Client: The target is a DUF4258 domain-containing protein from Pseudomonadota.

Target sequence: MDHILSDHARKRILKRKIGTEWIEITLAHPARTENDDVDPTLAHTLRPIPEKGFQILPVIYNETADPVTVVTAYFDDEVSDR

Starting nanobody: QVQLQESGGGLVQAGESLRLSCAASGGTFIFDAMGWFRQAPGKEREFVASINASGTSTYAMDFVKGRFTISRDNSKNTLYLQMNSLKPEDTAVYYCAAARIRRSSGEYYGSTYWGQGTQVTVSS

Here is the predicted structure of the unmutated complex.
Amino acid sequence: MDHILSDHARKRILKRKIGTEWIEITLAHPARTENDDVDPTLAHTLRPIPEKGFQILPVIYNETADPVTVVTAYFDDEVSDR
Amino acid sequence: QVQLQESGGGLVQAGESLRLSCAASGGTFIFDAMGWFRQAPGKEREFVASINASGTSTYAMDFVKGRFTISRDNSKNTLYLQMNSLKPEDTAVYYCAAARIRRSSGEYYGSTYWGQGTQVTVSS
């Protein structure tokens, strides 16, 4: 899926050392997809990342944008950092 | 407690086939993803293939594409790996893994479960 990163997503991904290849594969081959609870323009794709021992990578994106725009991504391997 | 139990490993000749199984027990839910990893002596564990909850979408590494087929039977809570055209470099301990995606207070997190592994040895 063609996509771009928002400025917020770019900063978060760099700070958290999330590879762009992981975002690409999560968008292309999600284990689960969900709609956002509040904002109907947002979709969630989630994939366990093999290189991170099957840790889950949620990628949140605006599905109404062309190309779609990634808003955020994070690994939630523990506690409260989200 | 969730437990994953691999079986089906063994010693085979190059070019032969094996079918691995991984039975899941102790849970009341379907995993969002299941997969196979392998670890050869002196090497890091590496990803082999994964499958989604319904069994309709699979992903496999290039080094096994066309030779290995991952599948699952949710009625038996069992994951399979059909390994064809085996090569000596496929020799490794094969691990089953499963992931459950959870959500709490709008945040996602995951639980990952691992089996103890089954040895596959391919002689030339």

Consultant: All structures and binding effects discussed here are computed predictions rather than laboratory measurements.

Client: The first design changes binder Met34 to Glu and Thr112 to Val. Met34 grazes target Phe54, while Thr112 rests against it and hydrogen-bonds to its backbone. What happens to complex formation?

Consultant: It is predicted to be favoured, and this design becomes the template. Binder Glu34 still grazes Phe54, and Val112 keeps its packing without the hydrogen bond. Binder Tyr59 shifts from target Ile25 to Glu51. Nonpolar valine may suit Phe54's ring, but neither mutation is isolated.

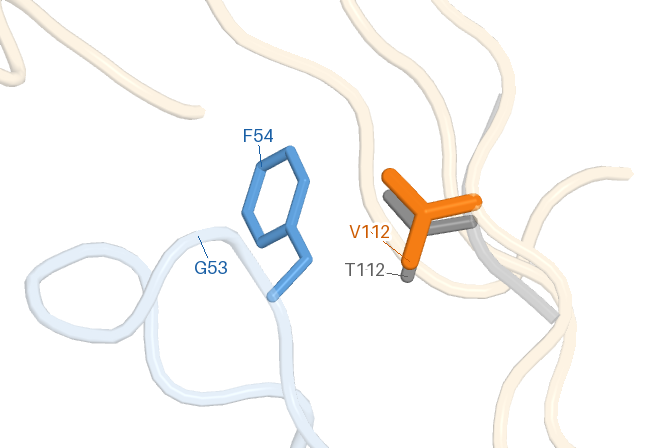
Thr112 to Val, with the old side chain gray, the new one orange, and target Gly53 and Phe54 blue. These views use one predicted model apiece and draw its polar contacts as dashes; the text follows the consensus of the predictions, so the two can differ.

Client: Tyr59 touches target Pro50 and hydrogen-bonds to Glu51, while binder Gly110's backbone bonds to target Asp76. Is binding worse after Tyr59 to Asn and Gly110 to Ser?

Consultant: No, predicted binding is about the same, so the template stays. Asn59 keeps only the Glu51 bond, while Ser110 trades Asp76 for target Ile56 and the Phe54 backbone. Gains and losses may cancel.

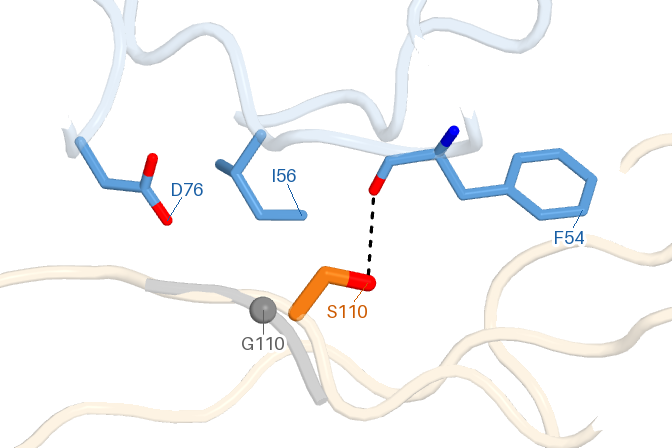
Gly110 to Ser, with target Phe54, Ile56 and Asp76.

Client: Binder Asp32 forms a salt bridge with target Arg32. Could Asp32 to Trp, with Tyr59 to Arg beside target Glu51, cost some grip?

Consultant: Yes, the modelled grip loosens sharply. No reliable pose emerges, so new contacts are unknown. Losing the charge pair is one plausible cause.

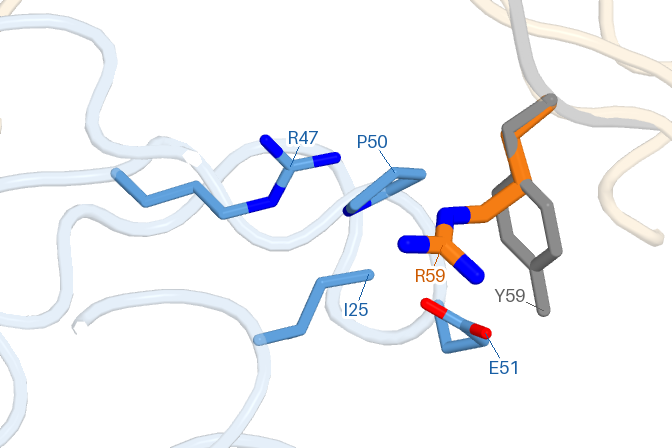
Tyr59 to Arg, laid onto the template's pose near target Pro50 and Glu51.

Client: Does Asp32 to Asn at that bridge strengthen binding when paired with Ala97 to Asp? Ala97 lies against target Phe54.

Consultant: No, predicted binding weakens greatly, with no dependable pose. Asparagine lacks the bridge's charge, and aspartate puts a charge beside a nonpolar ring. Either could be responsible.

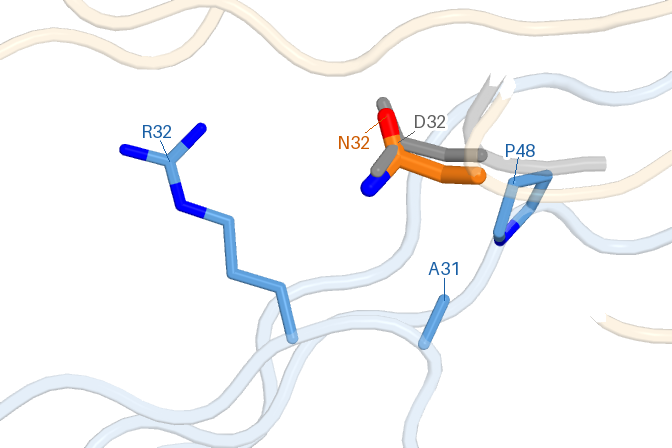
Asp32 to Asn, with target Ala31, Arg32 and Pro48.

Client: In CDR3, Ile101 nestles against target Arg32, Leu46, Pro48 and Ile56, and Gly110 bonds to Asp76. Is it correct that Ile101 to Phe with Gly110 to Tyr outperforms the template?

Consultant: Incorrect; it is predicted to underperform badly, and cannot be placed with confidence. Two added rings may overcrowd the loop.

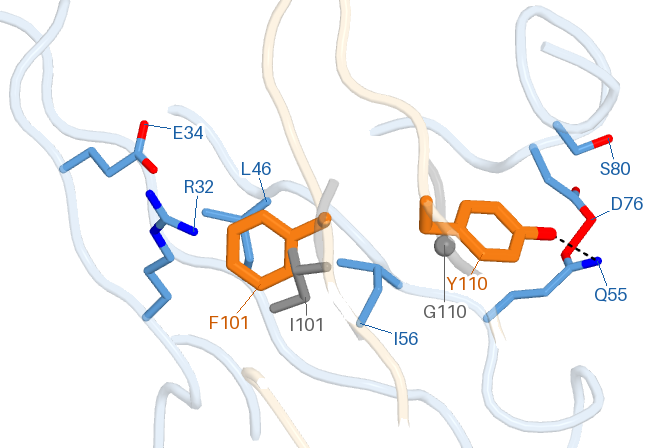
Ile101 to Phe and Gly110 to Tyr, with target Arg32, Leu46, Ile56 and Asp76.

Client: Binder Tyr109 leans on target Asp76. True or false: Tyr109 to Phe changes binding very little.

Consultant: True in the predictions, and the template keeps tyrosine. Phe109 only brushes target Ile56 and Asp76, suggesting the hydroxyl contributes little.

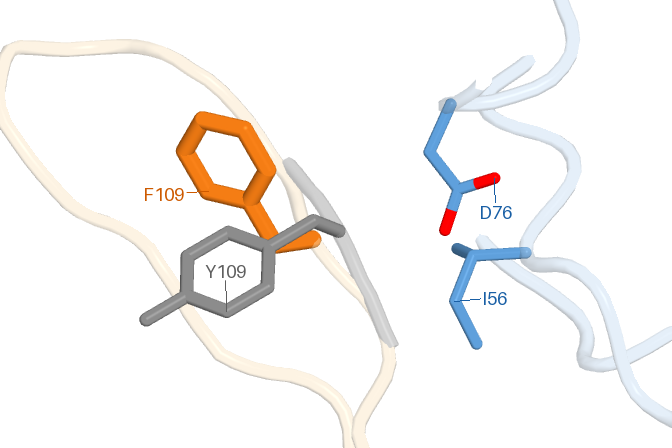
Tyr109 to Phe, with target Ile56 and Asp76.

Client: Binder Ser50 and Ala99 both touch target Phe54, and Ala99 also meets Pro48. How do Ser50 to Lys and Ala99 to Gly affect complex formation?

Consultant: It is predicted to be strongly disfavoured, and the pose is uncertain. A long, charged lysine may not fit beside Phe54, while glycine removes a packing methyl group.

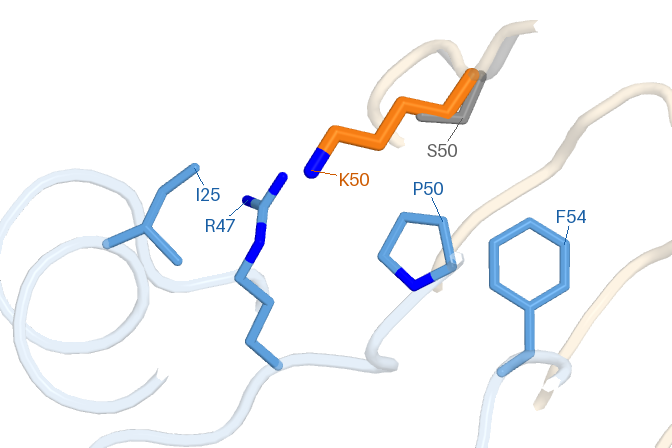
Ser50 to Lys, laid onto the template's pose near target Pro50 and Phe54.

Client: Binder Arg103 forms salt bridges with target Glu34 and Asp37. Is binding worse after Arg103 to Ile?

Consultant: No, it is expected to be about the same, and the template stands. Ile103 rests against target Glu34, which loses its hydrogen bond from binder Tyr108. Perhaps the bridges barely repay the cost of shedding water.

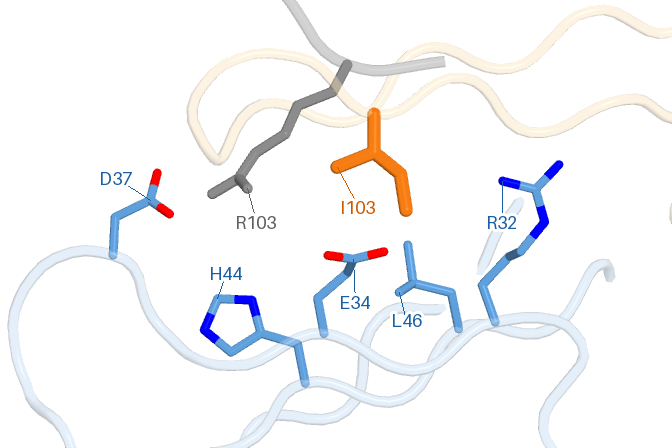
Arg103 to Ile, with target Glu34, Asp37 and His44.

Client: Could Ala99 to Met alone, against target Pro48 and Phe54, cost some grip?

Consultant: Yes, the predicted grip loosens. Met99 keeps both partners and adds target Ile56, so the contacts do not explain the loss. Its length may strain the fit.

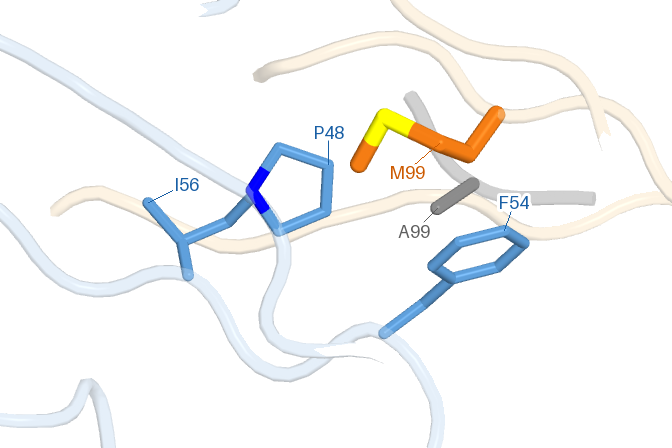
Ala99 to Met, with target Pro48, Phe54 and Ile56.

Client: Ser57, in CDR2, has no steady contact with the target. Does Ser57 to Trp bring stronger binding?

Consultant: Yes, stronger binding is predicted, and this becomes the template. Trp57 lies against target Ile25, His29 and Arg47 and hydrogen-bonds to His29, while binder Phe37 regains target Pro50. The broad indole ring probably covers a surface that serine cannot reach.

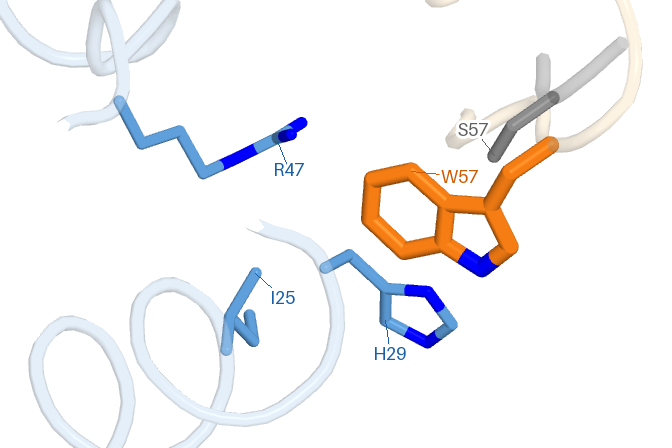
Ser57 to Trp, with target Ile25, His29 and Arg47.

Client: Gly35, in CDR1, only skims target Phe54. Is it correct that Gly35 to Leu outperforms the template?

Consultant: Incorrect; its computed binding is far worse. Leu35 presses on Phe54, but binder Ala33 loses both target Pro48 and Phe54. Despite some new contacts elsewhere, the bulk seems to disrupt a close fit.

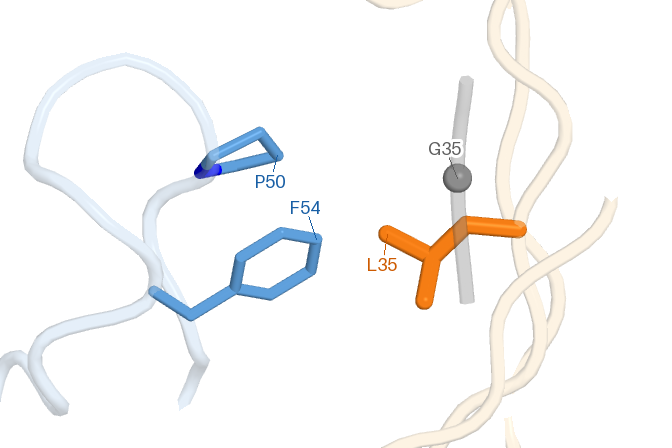
Gly35 to Leu, with target Pro50 and Phe54.

Client: Binder Tyr108 hydrogen-bonds to target Glu34 and His44 and touches Leu46 and Pro58. Tyr59 meets target Pro50 and Glu51. True or false: Tyr59 to Pro with Tyr108 to Phe changes binding very little.

Consultant: False; predicted binding deteriorates. Pro59 makes no lasting contact, and Phe108 keeps only packing against target Glu34 and Leu46. Lost hydrogen bonds may matter, or proline may distort the backbone.

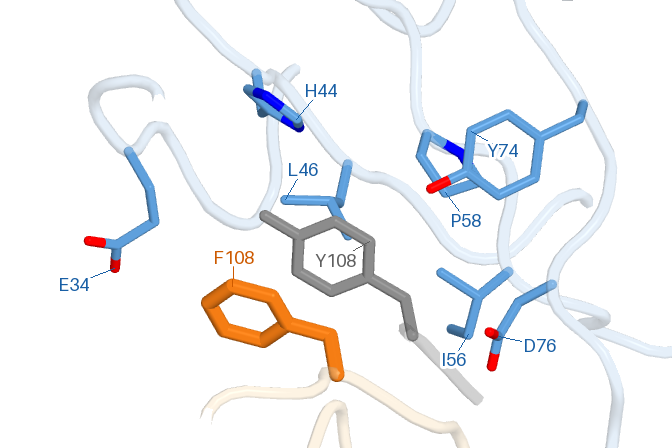
Tyr108 to Phe, with target Glu34, His44, Leu46 and Pro58.

Client: Trp57 covers target Ile25, His29 and Arg47, while Tyr109 now just grazes Ile56 and Asp76. What do Trp57 to Asn and Tyr109 to Ile do to complex formation?

Consultant: It is predicted to be disfavoured. Asn57 hardly reaches His29, Ile109 has no steady partner, and Tyr59 loses target Pro50. Removing the indole is the likelier cause, given its earlier benefit.

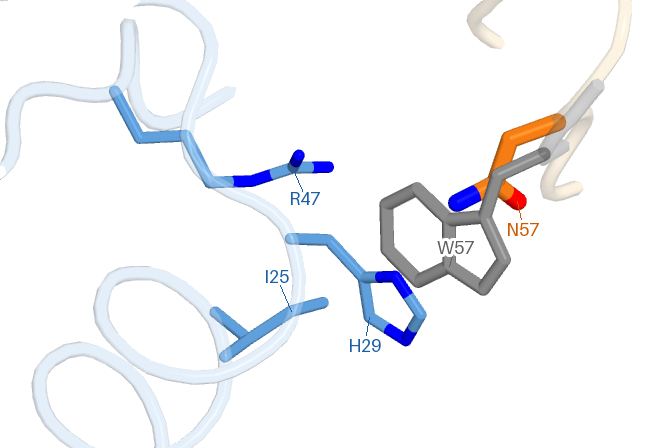
Trp57 to Asn, with target Ile25, His29 and Arg47.

Client: Ala97 touches target Phe54. Ile101 sits among target Arg32, Leu46, Pro48 and Ile56, with a backbone hydrogen bond to Arg32. Is binding worse after Ala97 to Thr and Ile101 to Leu?

Consultant: Yes, it is predicted to be much worse. Thr97 still meets Phe54, but Leu101 loses Pro48 and the hydrogen bond. Binder Phe37, Phe47 and Tyr59 each lose a contact too. Exact shape seems to matter at one or both positions.

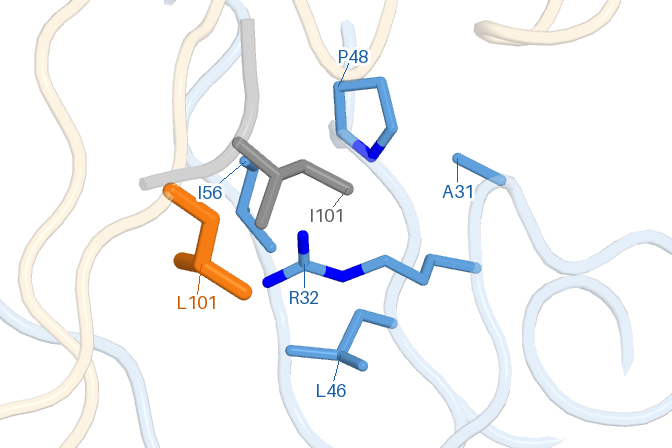
Ile101 to Leu, with target Arg32, Leu46, Pro48 and Ile56.

Client: Ala99 sits against target Pro48 and Phe54, and binder Glu107 has no stable partner. Could Ala99 to Val with Glu107 to Lys cost some grip?

Consultant: No, the modelled grip tightens, and both mutations enter the template. Val99 keeps alanine's partners, and Lys107 reaches target Asp76. Binder Tyr108 gains Ile56 and a backbone bond to Asp76, though it stops packing against His44. Compact valine may fit where methionine does not, and lysine may suit the acidic neighbour, but their shares are unknown.

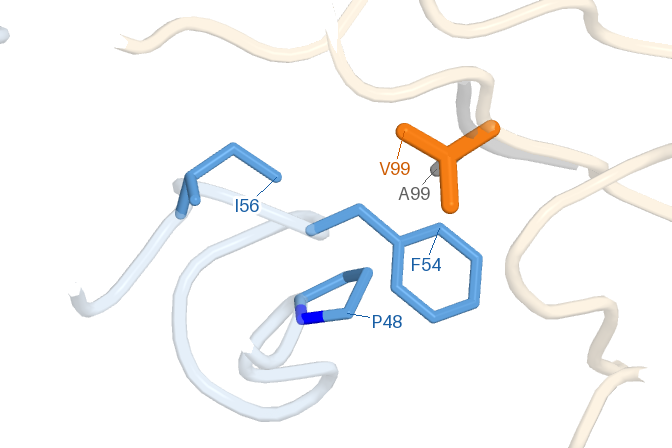
Ala99 to Val, with target Pro48, Phe54 and Ile56.

Client: Lys107 touches target Asp76, and Tyr108 still hydrogen-bonds to target Glu34 and His44. Do Lys107 to Tyr and Tyr108 to Leu bring stronger binding?

Consultant: No; predicted binding roughly matches the template, which stays. Tyr107 meets target Glu78. Leu108 loses those hydrogen bonds but keeps target Leu46, Ile56, Pro58 and the backbone bond to Asp76, while binder Arg103 loses its Asp37 bridge. Nonpolar packing may be enough at 108, unless Tyr107 compensates.

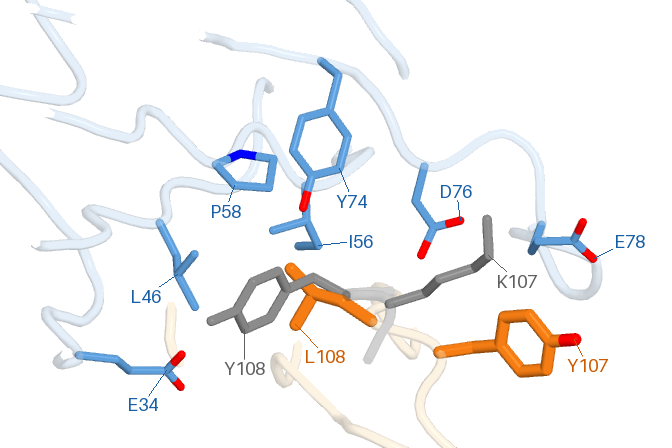
Lys107 to Tyr and Tyr108 to Leu, with target Leu46, Ile56, Pro58, Asp76 and Glu78.

Client: Which design is best overall?

Consultant: The one carrying Met34 to Glu, Ser57 to Trp, Ala99 to Val, Glu107 to Lys and Thr112 to Val. It is predicted to bind far better than the starting nanobody, with moderate confidence in its interface.

Final sequence: QVQLQESGGGLVQAGESLRLSCAASGGTFIFDAEGWFRQAPGKEREFVASINASGTWTYAMDFVKGRFTISRDNSKNTLYLQMNSLKPEDTAVYYCAAVRIRRSSGKYYGSVYWGQGTQVTVSS

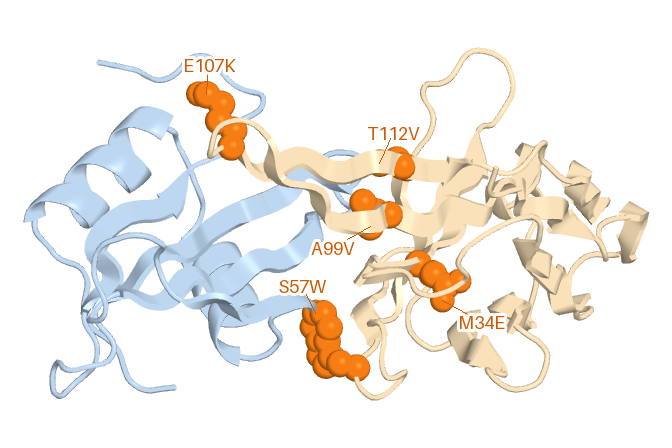
The final complex, with the target pale blue, the binder pale orange, and side chains that differ from the start as orange spheres.

Client: What does this target want from a binder?

Consultant: The predictions favour compact, mostly nonpolar side chains around target Pro48 and Phe54: binder Ala33, Gly35, Ala97, Val99 and Val112, flanked by Phe37 and Ile101. The clearest single gain is tryptophan at 57, covering target Ile25, His29 and Arg47.

They also favour keeping acidic Asp32 opposite target Arg32, a hydrogen-bonding residue at 59 for target Glu51, and a sizeable hydrophobic group at 108. Lysine at 107 may help near target Asp76. These preferences are less certain because they come from paired mutations. Arg103's charge and Tyr109's hydroxyl appear dispensable.

The predictions argue against leucine at binder position 35 and methionine at 99. More tentatively, they discourage charge at 50 or 97 and any replacement of Ile101. Added bulk seems to pay where it reaches uncovered surface, and to cost where the fit around Phe54 is already close.